Antibody substitutions against a Streptomyces SH3 domain-containing protein

The site on this SH3 domain-containing protein from Streptomyces mixes exposed aromatic rings with acidic and basic side chains. A binder has to cover the greasy surfaces without burying the neighbouring charges unpaired. Here the binder is an antibody Fv, and every chain is numbered sequentially as shown. No experiment stands behind the structures or the outcomes; all are computed predictions.

Target: MLGATVLTLGTILAATPVAGATDTVARDGRPAVENRGDFAVERSFTTWATNVNVRHNNADYARCNNSPSVANCPNVRGKVNPGESFEAWCQKRGSQTVGGNPYWVYIIRPNFSGWMASYYVDYPDHVLPDTPFC

Starting design: VH: QVQLVQSGAEVKKPGSSVKVSCKASGGTSKYVATHWVRQAPGQGLEYLGYIIASLEFTNYNEKFKGRVTITADKSTSTAYMELSSLRSEDTAVYYCARSKFWFPLDAFAYWGQGTMVTVSS VL: DVVMTQSPLSLPVTLGQPASISCRSSQSLLFISGNNLLYWFQQRPGQSPRRLIYKASNRDSGVPDRFSGSGSGTDFTLKISRVEAEDVGVYYCMQGLEAPYTFGQGTKLEIK

A model of the two together, with the target as the first chain:
Amino acid sequence: MLGATVLTLGTILAATPVAGATDTVARDGRPAVENRGDFAVERSFTTWATNVNVRHNNADYARCNNSPSVANCPNVRGKVNPGESFEAWCQKRGSQTVGGNPYWVYIIRPNFSGWMASYYVDYPDHVLPDTPFC
Amino acid sequence: QVQLVQSGAEVKKPGSSVKVSCKASGGTSKYVATHWVRQAPGQGLEYLGYIIASLEFTNYNEKFKGRVTITADKSTSTAYMELSSLRSEDTAVYYCARSKFWFPLDAFAYWGQGTMVTVSS
Amino acid sequence: DVVMTQSPLSLPVTLGQPASISCRSSQSLLFISGNNLLYWFQQRPGQSPRRLIYKASNRDSGVPDRFSGSGSGTDFTLKISRVEAEDVGVYYCMQGLEAPYTFGQGTKLEIK
């Protein structure tokens, strides 16, 4: 019933929410005011599309983590919409290219985490800034 | 400030398994990875893998794929590394290490005291 | 995997003299935001490793200012301006760019 409805291509390129080493209030585990010093790097992004699925594989984490795709990550952990920021934890090429972008990003929201096709991140390039490869 | 306390030394026979624990204290971010590194006698450091318990995320060095399992118990702030099918060349000191904050920018800020695992026939 | 190569592997030094350790990576460690993901560790005899330098050039709290790190991209250096007896041990560089995270072979610093 709550399937993916990501078909909106209203704005393809938007300014990256790349911030300097600024403190932000985090709801669920992004360091906002922790002792960050030289270690804090903003990796907070938004999506241009609606109802973007955030996925994992509840039965086989390794299959999903090793090669992200709809097939390898069949379980929807949650959804993101425009205006709902998320933290990019790490990124890698998956086994499925979405919108010409082969990259997938492991994202963190206050109440769920999982893989999202990087195509849906509101950022002009395939590889996200300040987001390590995993 | 974080302290990592590991379980005690172990002597094992070839073909068995070992499970080393690493308990963190001192308040760390829940998104911090716990890494495992080993050092054979007189040798350098060799990376095994990590877990981020809050994200149900693990990563293993492919050299050890199939023999290493890393788990965690969030309620006790304890991570575990299990190495199976032990061989004599697995004799090493096993370390855990953690970031305080953002991996990789705060990589390996804290180290456990090490756990000697001896595999002898 | 990113290969890390240290030189020299053995470094005998006279007390009070400078020491320099080179580390080279098989690929650039300079990340998109300009951070070099290169770290230096010291391991004194019988002890766990201790981080000295993070992000190529930043000293950890409590590390003496005679230690400094420099370099960018693929070539990095750890320097000790005046070696003290307590500096005896093995020094490792490590890359943090991608898993599996990898270390150099180590440089054994000894007082001659």
């Amino acid at each position: 019933m709550l399937g993916a409805t990501v078909l909106t291509l209203g704005t393809i390129l938007a300014a990256t929410p790349v911030a300097g080493a600024t403190d932000t209030v985090a709801r669920d585990g992004r360091p906002a005011v922790e002792n960050r010093g030289d270690f804090a790097v903003e990796r907070s992004f938004t999506t241009w599309a609606t109802n973007v699925n955030v996925r994992h594989n509840n039965a086989d984490y390794a299959r999903c983590n090793n090669s992200p795709s709809v097939a390898n990550c069949p379980n929807v952990r949650g959804k993101v919409n425009p205006g709902e920021s998320f933290e990019a934890w790490c990124q890698k090429r998956g086994s499925q290219t979405v919108g010409g972008n082969p990259y997938w990003v492991y994202i963190i929201r206050p109440n769920f985490s999982g893989w999202m096709a990087s195509y849906y991140v509101d950022y002009p390039d395939h590889v996200l800034p300040d987001t390590p490869f995993c | 400030q974080v302290q990592l306390v590991q379980s005690g030394a172990e002597v094992k026979k070839p073909g068995s398994s070992v499970k080393v624990s690493c308990k963190a204290s001192g308040g760390t971010s829940k998104y911090v990875a716990t890494h495992w590194v080993r050092q054979a006698p007189g040798q350098g450091l060799e990376y095994l893998g990590y877990i981020i318990a809050s994200l149900e995320f693990t990563n293993y060095n492919e050299k050890f794929k199939g023999r290493v399992t890393i788990t965690a118990d969030k309620s006790t702030s304890t991570a575990y590394m299990e190495l199976s099918s032990l061989r004599s060349e697995d004799t090493a000191v096993y370390y855990c290490a953690r970031s305080k904050f953002w991996f990789p920018l705060d990589a390996f800020a804290y180290w456990g005291q090490g756990t000697m695992v001896t595999v002898s026939s | 995997d990113v290969v890390m190569t240290q030189s020299p592997l053995s470094l005998p030094v006279t007390l009070g003299q400078p020491a320099s350790i080179s580390c080279r990576s098989s690929q650039s460690l300079l990340f998109i935001s300009g951070n070099n993901l290169l770290y230096w560790f010291q391991q004194r005899p019988g002890q766990s490793p201790r981080r000295l330098i993070y992000k190529a050039s930043n000293r950890d709290s409590g590390v003496p200012d005679r230690f400094s790190g420099s370099g960018s991209g693929t070539d990095f250096t750890l320097k000790i301006s005046r070696v003290e007896a307590e500096d005896v041990g093995v020094y490792y560089c490590m890359q943090g760019l991608e898993a599996p995270y990898t270390f150099g072979q180590g440089t054994k610093l000894e007082i001659k």

At the start, CDR-H2 lies against target Y61, W89 and Y106, and CDR-H3 covers target F39 and W89. The light chain reaches target D38 and the loop around target D130. Each round modifies the running best, initially this design, and its substitutions carry forward only if they improve on it.

1. Q: Is the heavy E56W variant predicted to bind less well than the running best? A: Yes, less well. Heavy E56, in CDR-H2, forms a salt bridge with target R77 and a hydrogen bond to target Y61. Tryptophan is bulky and uncharged, so losing that pairing is a likely cause, though the variant cannot be placed reliably.

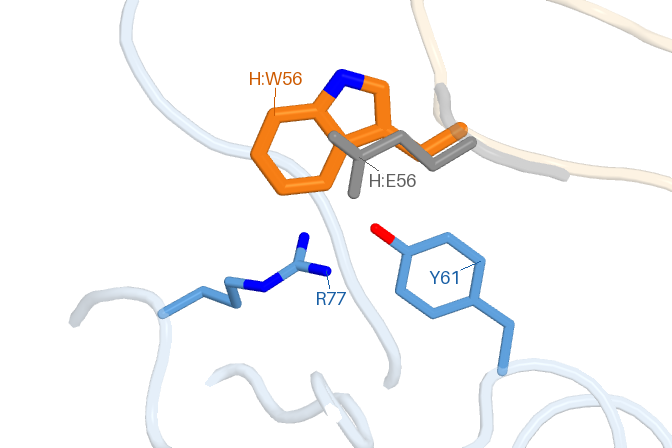
Heavy E56W beside target Y61 and R77, with the old side chain gray, the new one orange and target residues blue. Each close-up shows one of several predicted models, with close polar atoms joined by dashes; the text counts only contacts that most of the models share.

2. Q: Do heavy E56G, heavy L105D and light S33E raise, lower or preserve predicted binding? A: They lower it. With the new pose uncertain, the old contacts suggest why. Glycine gives up the bridge to target R77, aspartate brings charge to a CDR-H3 position resting on target F39 and V41, and glutamate may repel target D130, the serine's hydrogen-bond partner.

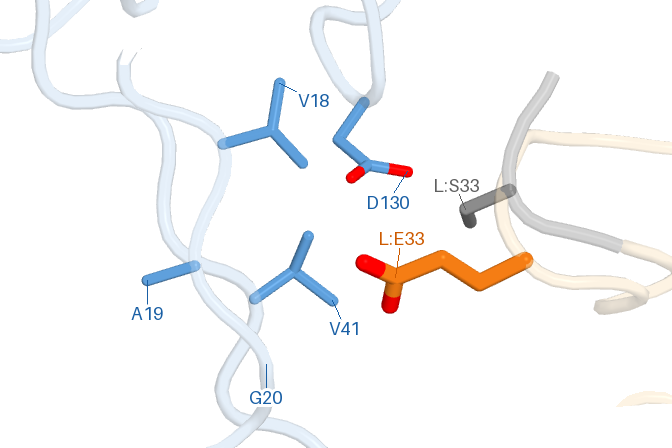
Light S33E with target V41 and D130.

3. Q: Is modelled binding worse or better with heavy Y31L and light L97G? A: Far worse. Heavy Y31, in CDR-H1, leans on target I108, while light L97, in CDR-L3, only grazes target F133. The lost ring may matter, or glycine may loosen its loop, but no dependable structure emerges to distinguish these explanations.

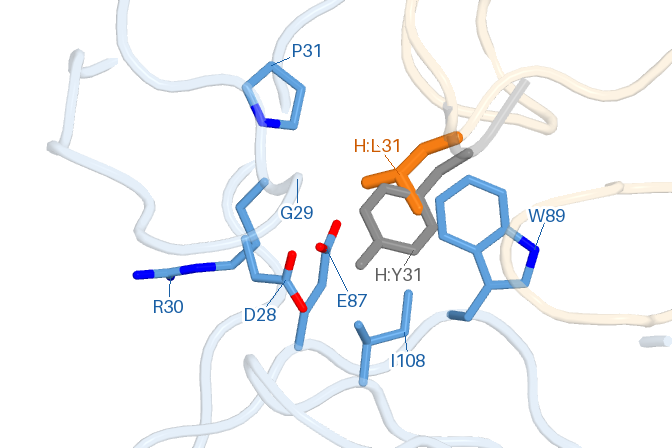
Heavy Y31L with target P31, W89 and I108.

4. Q: Would you expect heavy E56G, heavy W102R and light S33E to destabilise the complex? A: Yes, it is predicted to be less stable. Heavy W102, in CDR-H3, lies against target P31, R43, E87 and W89. Its ring goes along with the partners for target R77 and D130, and the new arrangement is unclear, so no single substitution takes the blame.

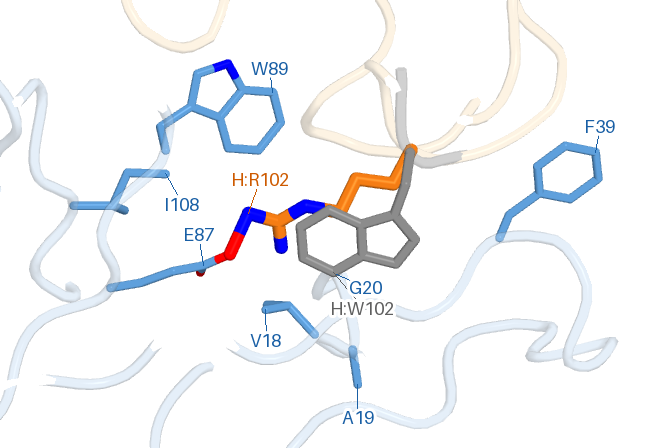
Heavy W102R with target F39, E87 and W89.

5. Q: Would the variant with heavy F101Y and light I32F be expected to bind less well than the running best? A: Yes, less well. Heavy F101, in CDR-H3, contacts target E34, N35, R36 and F39, and light I32, in CDR-L1, meets target P129. Both replacements are larger, but without a trustworthy pose, crowding is only a guess.

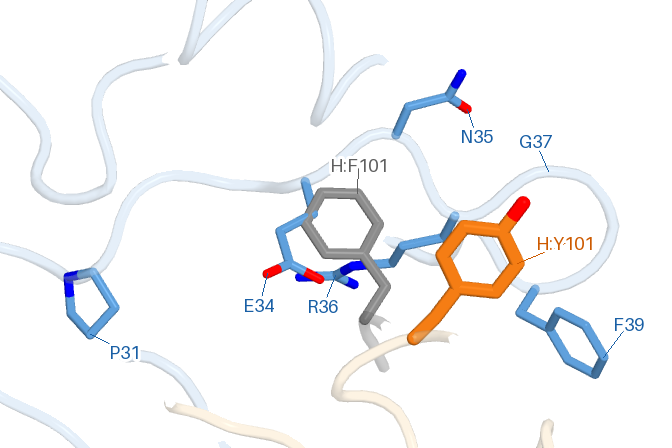
Heavy F101Y with target N35, R36 and F39.

6. Q: Do heavy F101I, heavy D106I and light S33E raise, lower or preserve computed binding? A: They lower it. Heavy F101 and D106 both touch target F39, and branched isoleucines may fit that ring poorly. Glutamate again risks repelling target D130. Where the new side chains settle is unresolved.

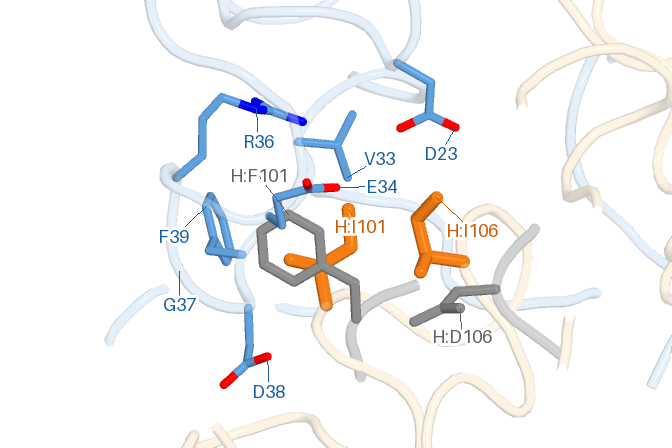
Heavy F101I and D106I with target R36, D38 and F39.

7. Q: Is predicted binding worse or better with heavy W102L, light I32L and light S33K? A: Worse. Leucine offers less surface than tryptophan to target W89, while the light substitutions alter the side chains meeting target P129 and D130. Lysine could in principle pair with that aspartate, but no reliable model shows it doing so.

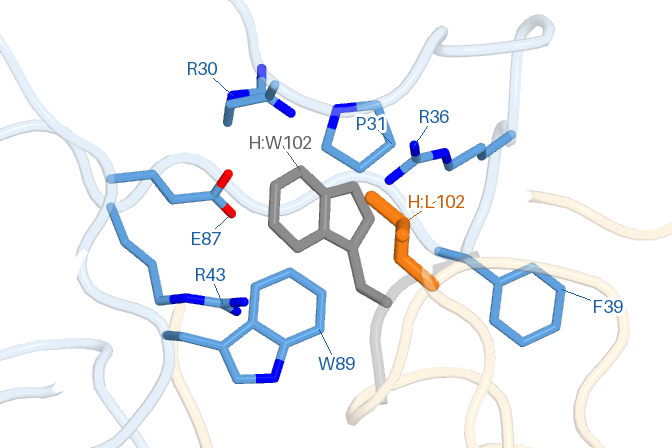
Heavy W102L with target R43, E87 and W89.

8. Q: Would you expect heavy T58I to destabilise the complex? A: No, it is predicted to stabilise it. Threonine at this CDR-H2 position only brushes target N65, whereas isoleucine rests on target Y61, plausibly burying more nonpolar surface. Elsewhere, heavy W102 gains target R36, light F31 trades target F133 for P132, and light S33 loses its hydrogen bond to target D130. Heavy T58I joins the running best.

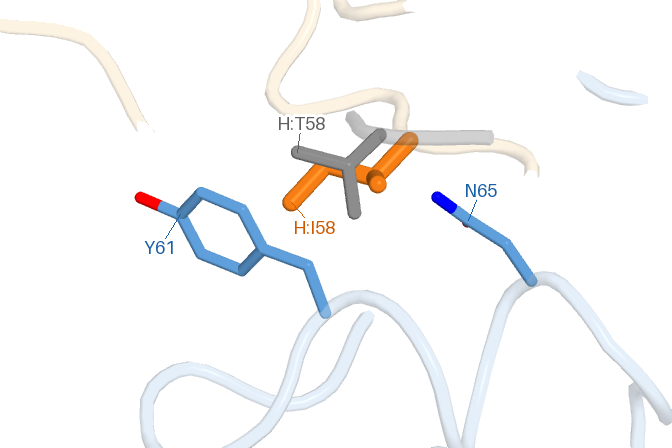
Heavy T58I with target Y61 and N65.

9. Q: Is the variant with heavy S29I, Y31M and I58L predicted to bind less well than the running best? A: Yes, far less well. Beforehand, heavy S29 in CDR-H1 hydrogen-bonds to target E34, heavy Y31 meets target W89, and heavy I58 meets target Y61. Removing a hydroxyl, removing a ring and moving a branch could each cost something, though the resulting geometry is uncertain.

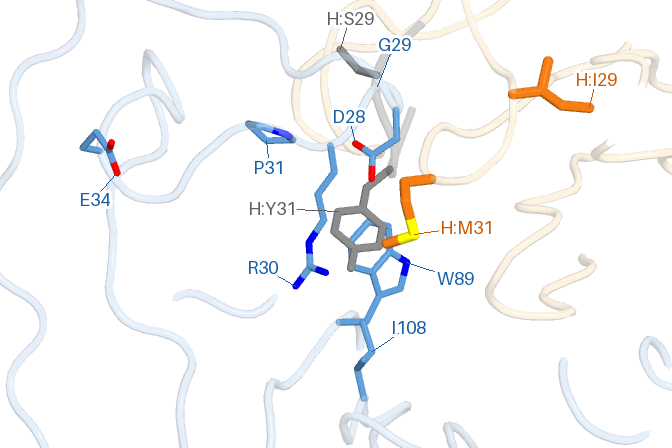
Heavy Y31M and S29I with target E34, W89 and I108.

10. Q: Do heavy I52V, heavy F101Y and light I32S raise, lower or preserve predicted binding? A: They raise it, and all carry forward. Heavy Y101 keeps target N35 and R36 while exchanging target F39 for G37. Heavy V52, in CDR-H2, lets go of target W89, and light S32 only skims target D130, where isoleucine covered target V41 and D130. Meanwhile heavy I58, P104 and L105 gain target A62, W89 and P132, respectively. The smaller side chains may let neighbours settle closer. Heavy F101Y also appears in round 5, so its company evidently matters.

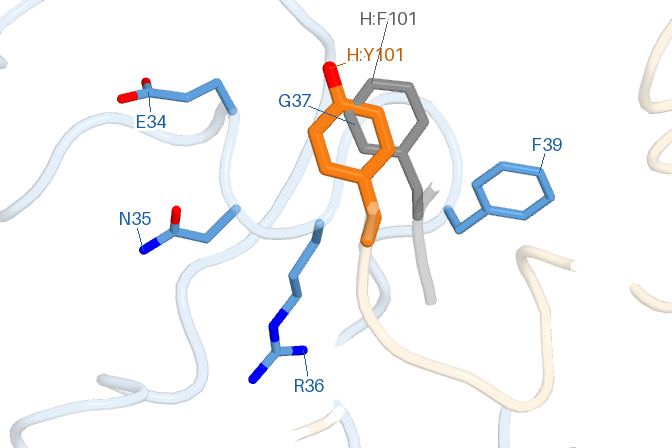
Heavy F101Y with target N35, R36, G37 and F39.

11. Q: Is modelled binding worse or better with heavy F57Y? A: Neither; it is about the same. Either ring at this CDR-H2 position nestles among target N65, C90, Y106, W115 and C134. Tyrosine adds target W89, but losses elsewhere, including hydrogen bonds to target N65 and N66, may offset the gain. The running best keeps phenylalanine.

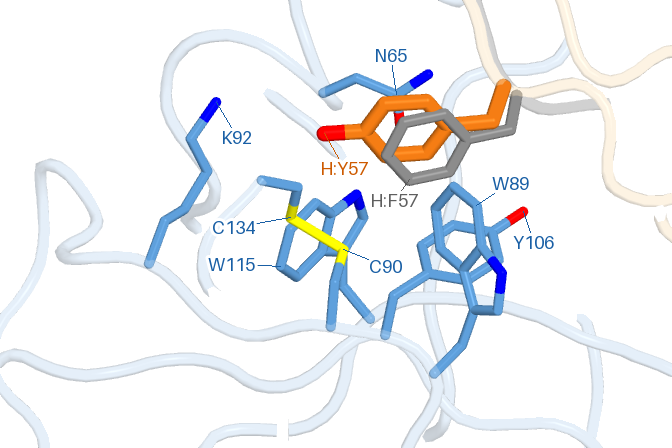
Heavy F57Y with target W89, Y106 and W115.

12. Q: Would you expect heavy I58R and light K55P to destabilise the complex? A: Yes, the predicted loss is large. Heavy I58 fits against target Y61 and A62 and makes a backbone hydrogen bond to target N65, whereas arginine hardly reaches this patch. Light K55, in CDR-L2, hydrogen-bonds to the backbone of target D38, whereas proline has no donor and holds no lasting contact. The binder shifts, and either loss could contribute.

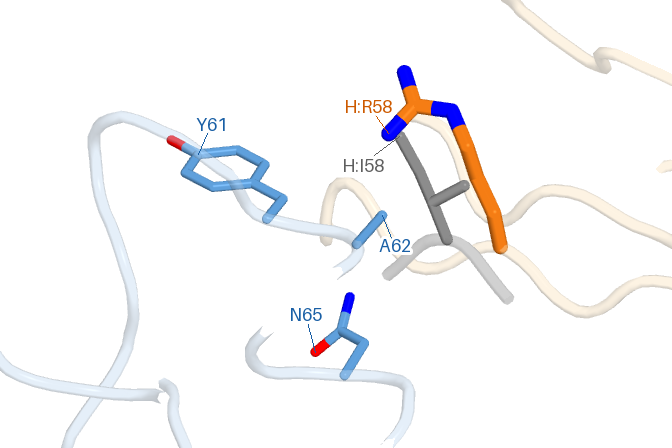
Heavy I58R with target Y61, A62 and N65.

13. Q: Is the light F31Q variant predicted to bind less well than the running best? A: Yes, less well. This CDR-L1 phenylalanine lies along target D130, T131 and P132, a loop that glutamine only grazes. A flat nonpolar face probably suits it better. Light S33 regains hydrogen bonding to target D130, but heavy I58 loses its packing against target Y61 and A62.

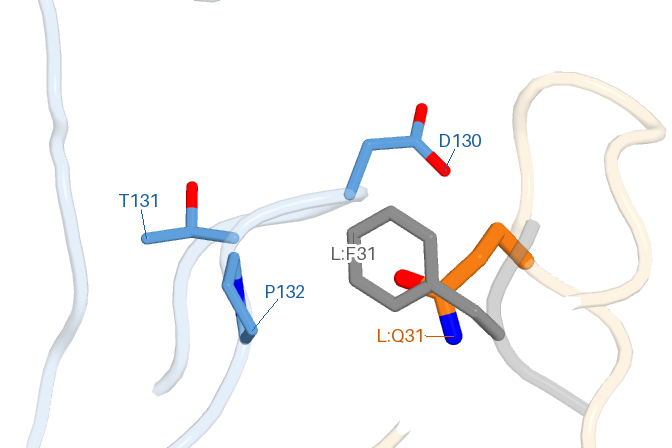
Light F31Q with target D130, T131 and P132.

14. Q: Do heavy E56D and W102R raise, lower or preserve computed binding? A: They raise it, and both are kept. Although the pose moves, the shorter aspartate retains the bonds to target Y61 and R77. Arginine gives up tryptophan's contacts with target R36 and R43, stays against target W89, and forms salt bridges with target E42 and E87. Charge matching plausibly helps, though neither substitution is tested alone. Unlike in round 4, the arginine comes with an acid at heavy 56 and serine at light 33.

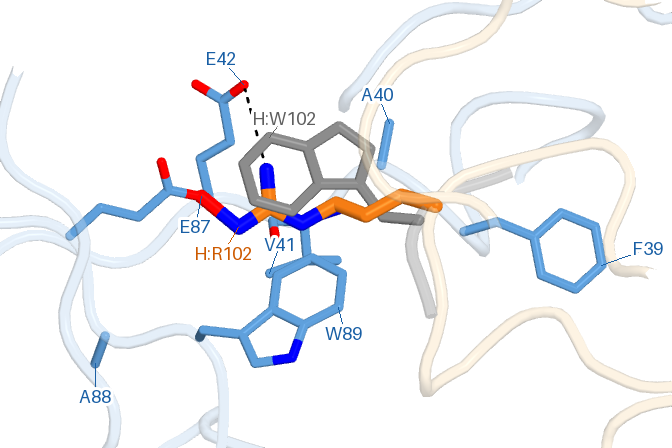
Heavy W102R with target E42, E87 and W89.

The best design overall carries heavy I52V, E56D, T58I, F101Y and W102R with light I32S. It is predicted to bind far better than the start, with moderate confidence in the modelled interface.

Final design: VH: QVQLVQSGAEVKKPGSSVKVSCKASGGTSKYVATHWVRQAPGQGLEYLGYIVASLDFINYNEKFKGRVTITADKSTSTAYMELSSLRSEDTAVYYCARSKYRFPLDAFAYWGQGTMVTVSS VL: DVVMTQSPLSLPVTLGQPASISCRSSQSLLFSSGNNLLYWFQQRPGQSPRRLIYKASNRDSGVPDRFSGSGSGTDFTLKISRVEAEDVGVYYCMQGLEAPYTFGQGTKLEIK

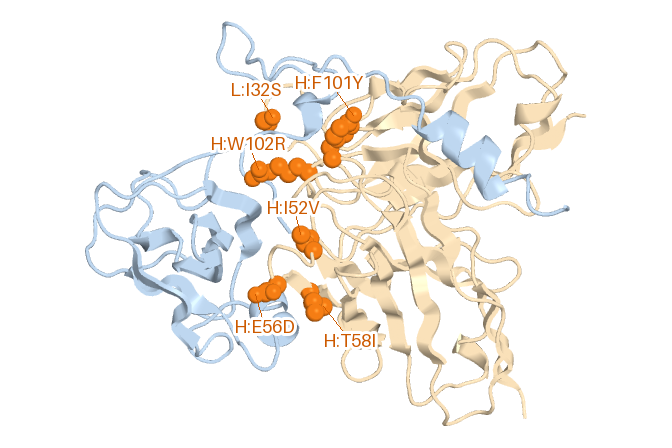
The whole final complex, with the target pale blue, the binder pale orange and side chains that differ from the start as orange spheres.

The predictions favor nonpolar packing flanked by matched charges. In CDR-H2, that means an acid at heavy 56 for target R77 and Y61, phenylalanine or tyrosine at heavy 57, and isoleucine at heavy 58 against target Y61 and A62. In CDR-H3, they favor a ring at heavy 101 and leucine at heavy 105 around target F39, with arginine at heavy 102 for target E42 and E87, though this evidence comes from combined substitutions. On the light chain, they favor F31 against the loop around target P132, while light Y54 and K55 hold target D38.

The predictions argue against removing the acid at heavy 56 or the ring at light 31. Replacing heavy Y31, placing glutamate at light 33 near target D130, and combining heavy I58R with light K55P also look worth avoiding, although the separate cost of each substitution remains unknown.